# Changes to a minibinder against a phage head morphogenesis domain

The target is a phage head morphogenesis domain-containing protein from a Caulobacteraceae bacterium.

Target sequence: MLNLIEILTRQALDLLTAVETTTKDRILNILTRSQTEQLTFTDTAKLITEQVASPERALTITRTESNRAANIAAFEAAKLKPFQVTKEWISAIDNRTRRYRQKDEYDHALLDGSVQELDTAFTQVGRTKGIQAVAQYPLDAQAPAAFTINCRCVLGFEYKRDENGELIPKRLI

Starting minibinder: DRRLQRLLEAARRQLRAGFDKELIVGTFYTQYQVWFPDEDDLDEDELRRIFRDFFGDDFDDALDRFFERRR

Structure prediction before any mutation:
Amino acid sequence: MLNLIEILTRQALDLLTAVETTTKDRILNILTRSQTEQLTFTDTAKLITEQVASPERALTITRTESNRAANIAAFEAAKLKPFQVTKEWISAIDNRTRRYRQKDEYDHALLDGSVQELDTAFTQVGRTKGIQAVAQYPLDAQAPAAFTINCRCVLGFEYKRDENGELIPKRLI
Amino acid sequence: DRRLQRLLEAARRQLRAGFDKELIVGTFYTQYQVWFPDEDDLDEDELRRIFRDFFGDDFDDALDRFFERRR
Repeated sequence: MLNLIEILTRQALDLLTAVETTTKDRILNILTRSQTEQLTFTDTAKLITEQVASPERALTITRTESNRAANIAAFEAAKLKPFQVTKEWISAIDNRTRRYRQKDEYDHALLDGSVQELDTAFTQVGRTKGIQAVAQYPLDAQAPAAFTINCRCVLGFEYKRDENGELIPKRLI
Repeated sequence: DRRLQRLLEAARRQLRAGFDKELIVGTFYTQYQVWFPDEDDLDEDELRRIFRDFFGDDFDDALDRFFERRR
């Protein structure tokens, strides 16, 4: 679990083209420490501020990467269940939620309530460039930055049930 | 607060899906701070009250372990 989160966080940090590789390594170590020692957002952002010399950038990194880690952990936990699970995209639905009418490239308010099989990605085509975002969970690093940075969305989970209300075993093959 | 209820319902769905209770607490703690960025950090007494009001005693042991790691 922690090693996978580090790999995916590294992939996200590699998108920061203006940041030296050594600085990315230090930020990754701080984020890993934050998870293992359960530091507050305030303390994590203070440590990252020392690396990027920008409290605003530090807070953005802290918020984005902490929520990414939470969504990865939940998604991976769901994959380990012996029964079939569906996942639901849940948006905060406030002034900061991405919306086309606010000129955002993607619309997470429209995604709210969408349900997928665990292995089926959520998809959305971008408003201006037509680029399809593909994400297994909120802040999936394979999705564009316009879809992921500062995203606050989370996953809801439900066991699938058949016509009789019984749980459906996971397909092993 | 509708946002708080939505996060608590997401935690309830995790519980009903058999998720580890400490994972549920950690996920909720992180996502609360993401959804309420203008509020002070959520302290131990507040988190325990929120969970007690919604779940009763179900998370007491998981909350104890969660806060032991912070100390």

All structures and shifts in binding described here come from computation, not from measurement.

## Q to K at position 14

Changing the starting binder from Q to K at position 14, in helix 1, gives a predicted gain. The glutamine only grazes the target's A74 and F157, whereas the lysine lies against F157 and hydrogen bonds to the backbone of L155. Its long carbon chain and terminal amine probably suit a strand that offers both an aromatic ring and a free carbonyl. This mutant becomes the baseline.

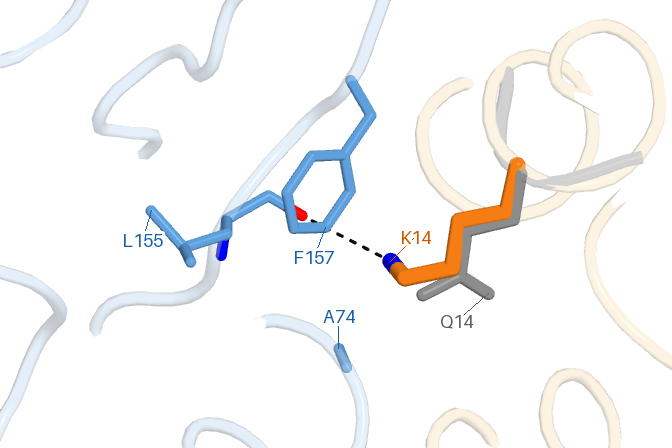
Q to K at position 14 near the target's A74, L155 and F157, with the old side chain in gray, the new one in orange and target residues in blue. Throughout, dashed lines are the polar contacts of just the one model drawn; the text follows the consensus of the predictions, so the two can differ.

## P to V at position 37

With P to V at position 37, in the loop after helix 2, the prediction is about level. Proline sits at the fringe of the target's R63 and R96. Valine meets the target's F41 instead, while binder W35 loses touch with the target's I90. The hydrophobic contacts may simply offset each other, and the baseline keeps P37.

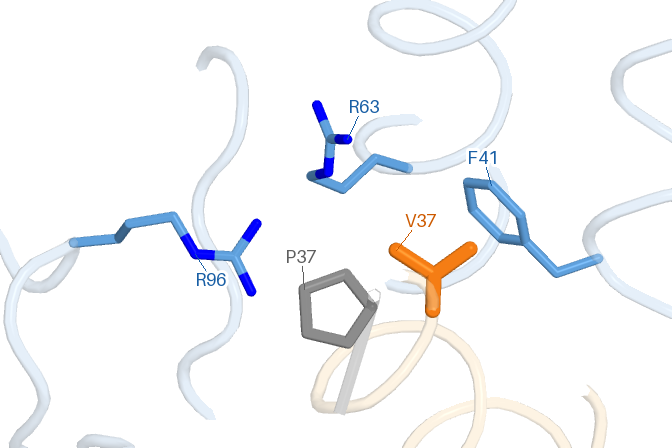
P to V at position 37, with the target's F41, R63 and R96.

## R to M at position 16

R to M at position 16, in helix 1, leaves the ranking essentially unchanged. Both side chains only brush the target's Y159, so the charge here seems to matter little. R16 stays.

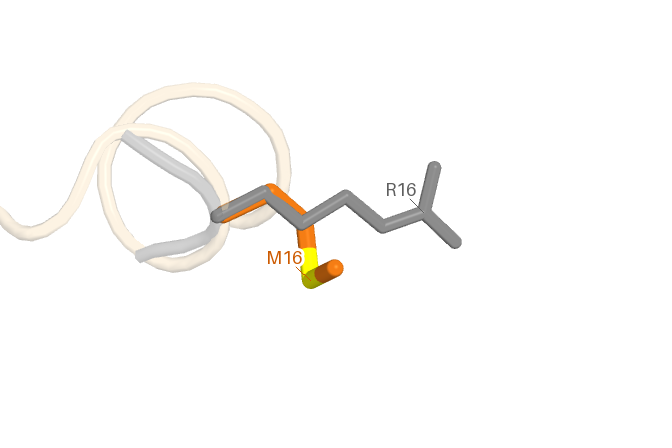
R to M at position 16, with no target residue near enough to be drawn.

## P to E at position 37

P to E at position 37 is computed to be favorable. Where proline made only glancing contact, glutamate forms salt bridges with the target's R63 and R96 and rests against F41 and R63. Since valine also reaches F41 without benefit, the negative charge is the likely source of the gain.

The surroundings adjust too. Binder Y29 now contacts the target's Q38 and bonds to its backbone, and binder Q31 hydrogen bonds to N71. Binder V34, W35 and D41 give up contacts with the target's N67, I90 and T42, respectively. The baseline now carries K14 and E37.

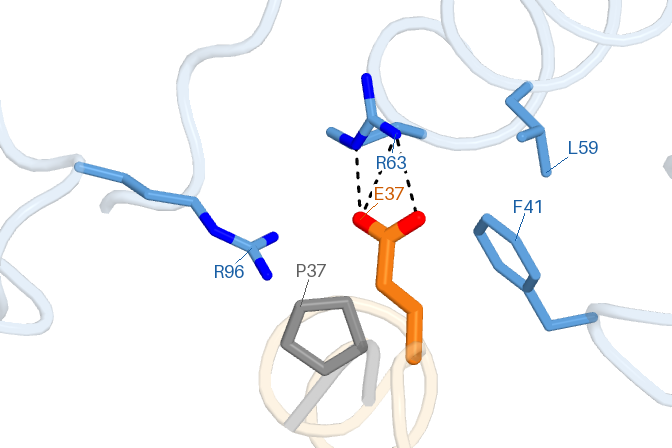
P to E at position 37, with the target's F41, L59, R63 and R96.

## V to E at position 34

The mutant with V to E at position 34, in helix 2, ranks worse. Valine nestles among the target's F41, R63 and R152. Glutamate keeps these neighbors and adds a hydrogen bond to the backbone of N67, but forms no salt bridge with either arginine. The binder's Y29 also loses the target's Q38, and Q31 loses its bond to N71. Enclosing a carboxylate without a charge partner probably costs more than the new bond returns. V34 is retained.

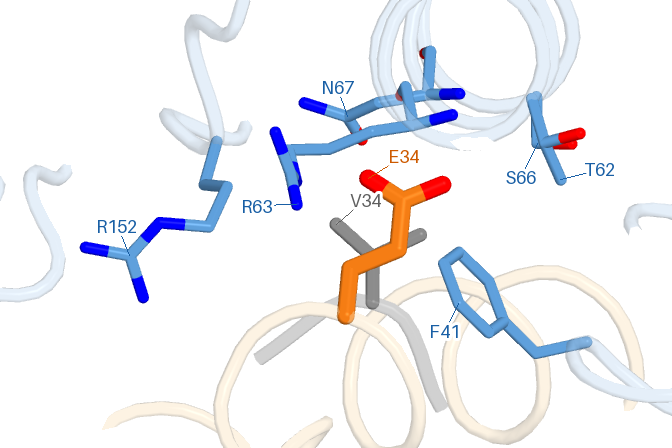
V to E at position 34, with the target's F41, T62, R63, S66, N67 and R152.

## A to G at position 17

A to G at position 17, at the end of helix 1, comes out behind in the prediction. Alanine leans against the target's Y159, and its backbone hydrogen bonds to K81 and Y159. Glycine keeps only the bond to Y159, and a new salt bridge from binder R16 to the target's E158 does not compensate. The missing methyl group and a looser helix end are both plausible causes. The baseline keeps A17.

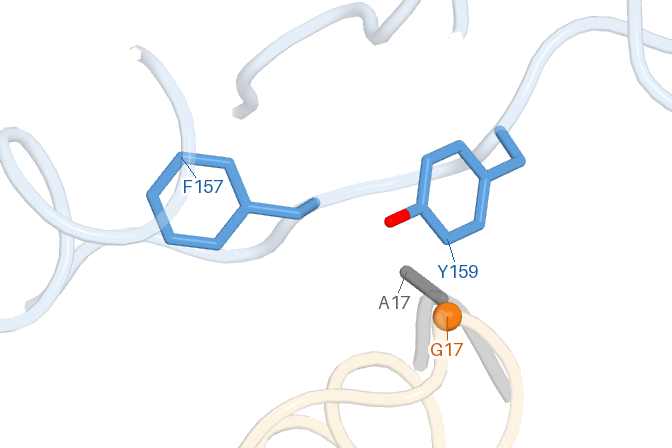
A to G at position 17, with the target's F157 and Y159.

## F to D at position 19

F to D at position 19, in the loop after helix 1, brings a large predicted loss. The phenyl ring fills a hydrophobic patch formed by the target's A74, A77, A78, K81 and F157. Aspartate trades all of this for a salt bridge with K81. Elsewhere, binder R13 settles against F157 and Q31 loses its bond to N71. An exposed ion pair appears to be a poor substitute for covering this nonpolar surface, and F19 stays.

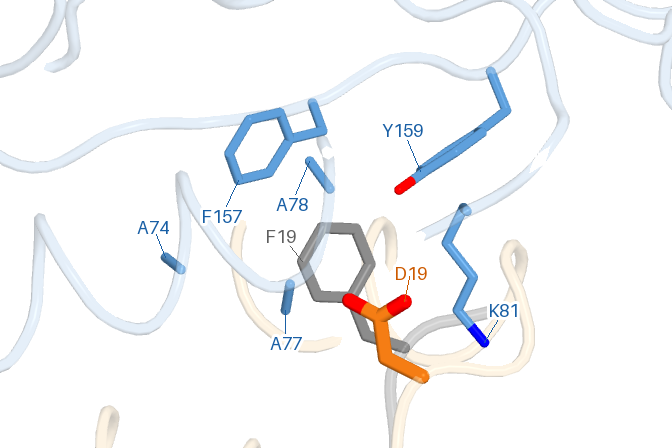
F to D at position 19, with the target's A74, A77, A78, K81, F157 and Y159.

## F to L at position 66

The prediction hardly moves with F to L at position 66, in helix 4. Either residue lies against Q38, in a target loop, so an aromatic ring seems unnecessary. Binder F67 and R70 pick up contacts with the target's Q38 and E37, while Y29 loses its bond to Q38 and Q33 leaves F41. The change is not carried forward.

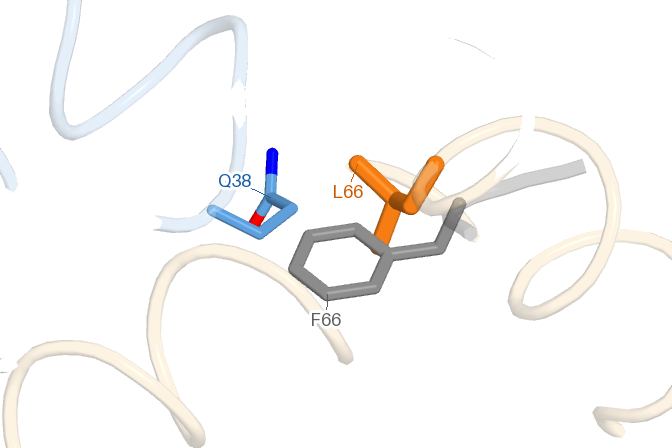
F to L at position 66, with the target's Q38.

## Y to F at position 29

Y to F at position 29, in helix 2, is computed to be neutral. Removing the hydroxyl ends the hydrogen bond to the backbone of the target's Q38, but the ring stays in contact. That bond may be worth little more than one to water. Y29 remains.

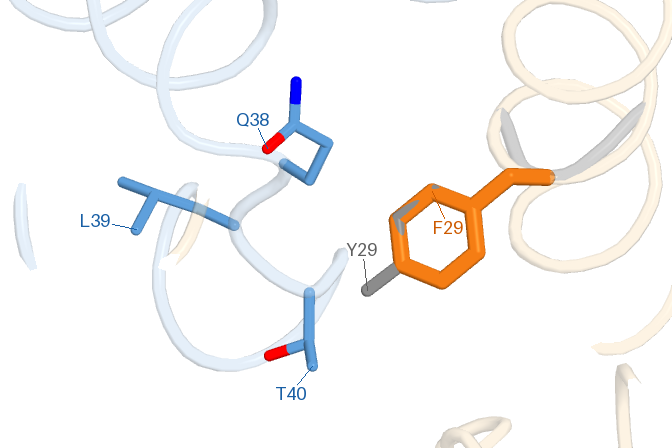
Y to F at position 29, with the target's Q38, L39 and T40.

## R to A at position 70

After R to A at position 70, in helix 4, the mutant ranks alongside the baseline. Alanine cannot reproduce the arginine's hydrogen bond to the backbone of the target's Q38, yet it still touches Q38 and bonds to it through its own backbone. The long side chain looks dispensable, though the baseline keeps it.

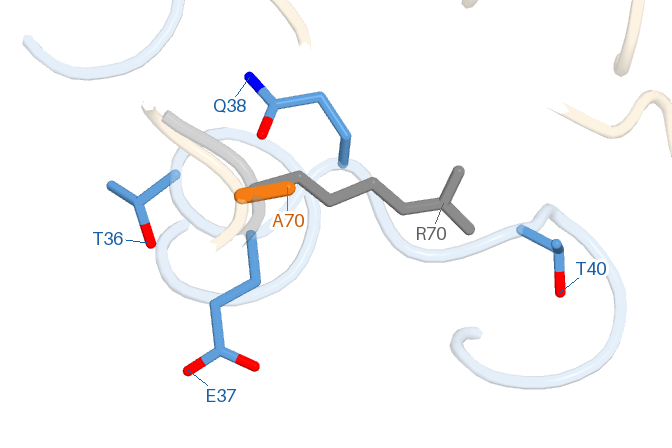
R to A at position 70, with the target's T36, E37, Q38 and T40.

## Q to H at position 31

Q to H at position 31, in helix 2, yields neither a predicted gain nor a loss. Glutamine hydrogen bonds to the target's N67 and N71 and sits against A70 and V154. Histidine preserves all but the bond to N71, while binder L7 slips off V154. A polar residue of similar reach seems to do the same job. Q31 stays.

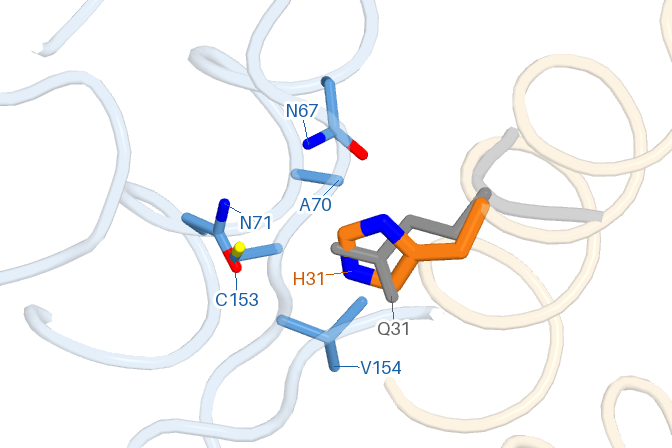
Q to H at position 31, with the target's N67, A70, N71, C153 and V154.

## E to Q at position 22

E to Q at position 22, early in helix 2, makes no appreciable difference to the ranking. Neither residue holds a lasting contact with the target, which would explain why removing the charge has so little effect. E22 is kept.

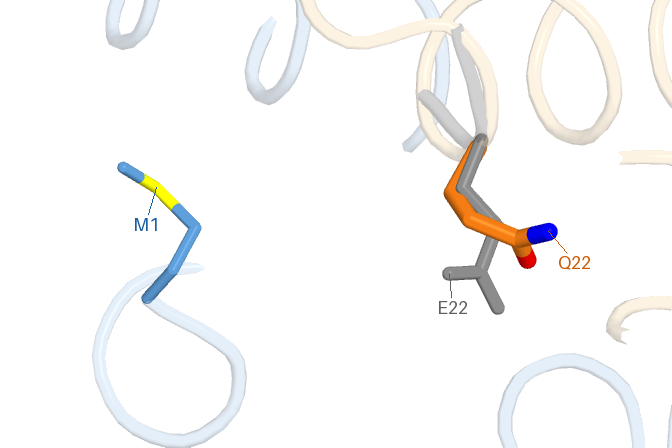
E to Q at position 22, with the target's M1.

## E to D at position 37

Shortening the acid, with E to D at position 37, comes out even in the prediction. Aspartate no longer lies along the target's R63, but keeps the salt bridges to R63 and R96 and the contact with F41. Binder V34 regains N67, and W35 adds a backbone hydrogen bond to R152. This supports the idea that charge matters more than length here. The baseline retains E37.

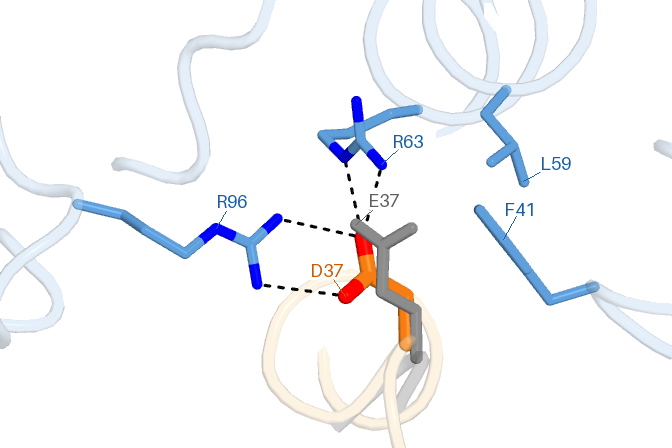
E to D at position 37, with the target's F41, L59, R63 and R96.

## L to A at position 7

L to A at position 7, in helix 1, is computed to be unfavorable. Leucine reaches the target's V154, and alanine makes no stable contact. Binder Q31 also loses the target's N67, A70 and N71, while A17 gains F157. The H31 mutant lost the L7 contact with V154 without penalty, so leucine may matter more for bracing helix 2 than for touching the target. L7 stays.

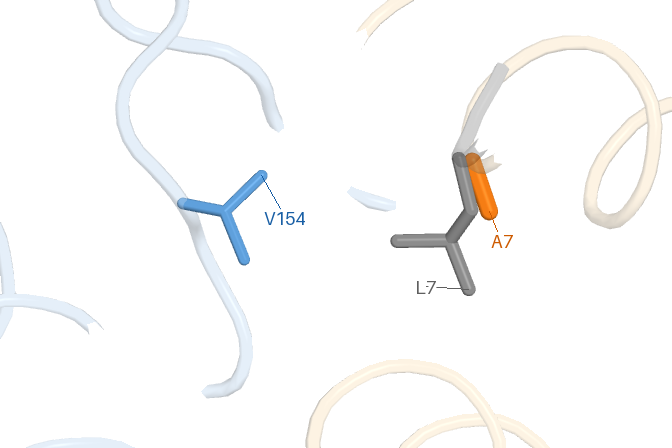
L to A at position 7, with the target's V154.

## E to D at position 22

For E to D at position 22, the predicted effect is negligible. The shorter acid, like the longer one, has no persistent partner on the target, and the baseline is unchanged.

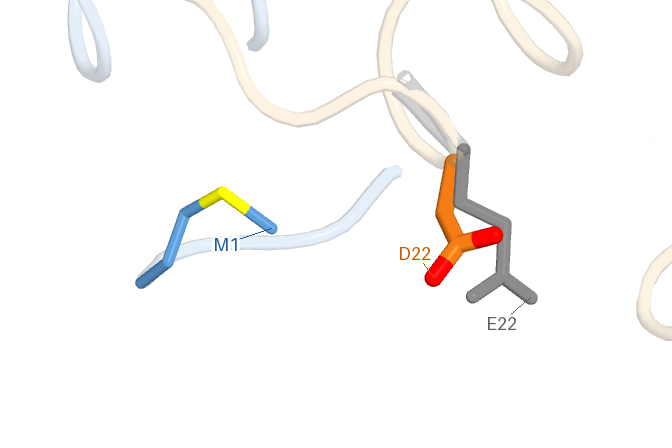
E to D at position 22, with the target's M1.

## The resulting design

The best design combines Q to K at position 14 with P to E at position 37. It ranks far better than the start, and its interface is predicted with confidence.

Final sequence: DRRLQRLLEAARRKLRAGFDKELIVGTFYTQYQVWFEDEDDLDEDELRRIFRDFFGDDFDDALDRFFERRR

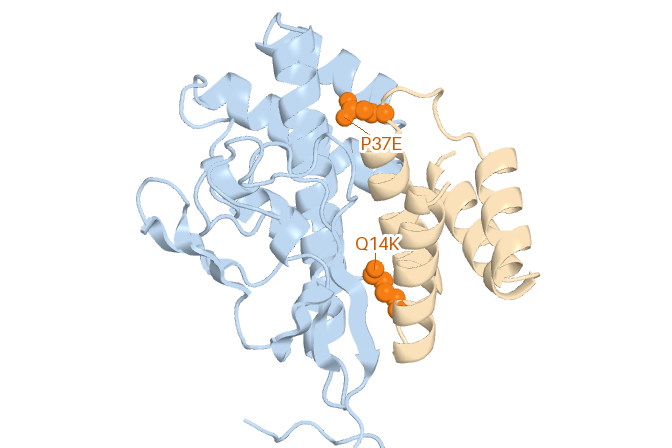
The final complex, with the target in pale blue, the binder in pale orange and the side chains that differ from the start as orange spheres.

## What this target wants

The predictions favor a large hydrophobic side chain at binder position 19, covering the target's A74, A77, A78 and F157. Nearby, they favor alanine over glycine at 17, against Y159, and lysine at 14, reaching the L155 backbone. They also prefer an acid of either length at 37, between the target's R63 and R96, a nonpolar valine at 34, and leucine's bulk at 7.

Binder position 31 accepts glutamine or histidine facing the target's N67, and positions 16, 22, 29, 66 and 70 tolerate the changes tried. Binder R3, R6 and R13 pair with the target's D94, D112 and E88, and W35 lies against S91, A92, R152 and V154, but their importance is untested.

The predictions argue against trimming positions 7 and 17, and against placing an acid in the nonpolar sites at 19 and 34, even with a positive target residue close by.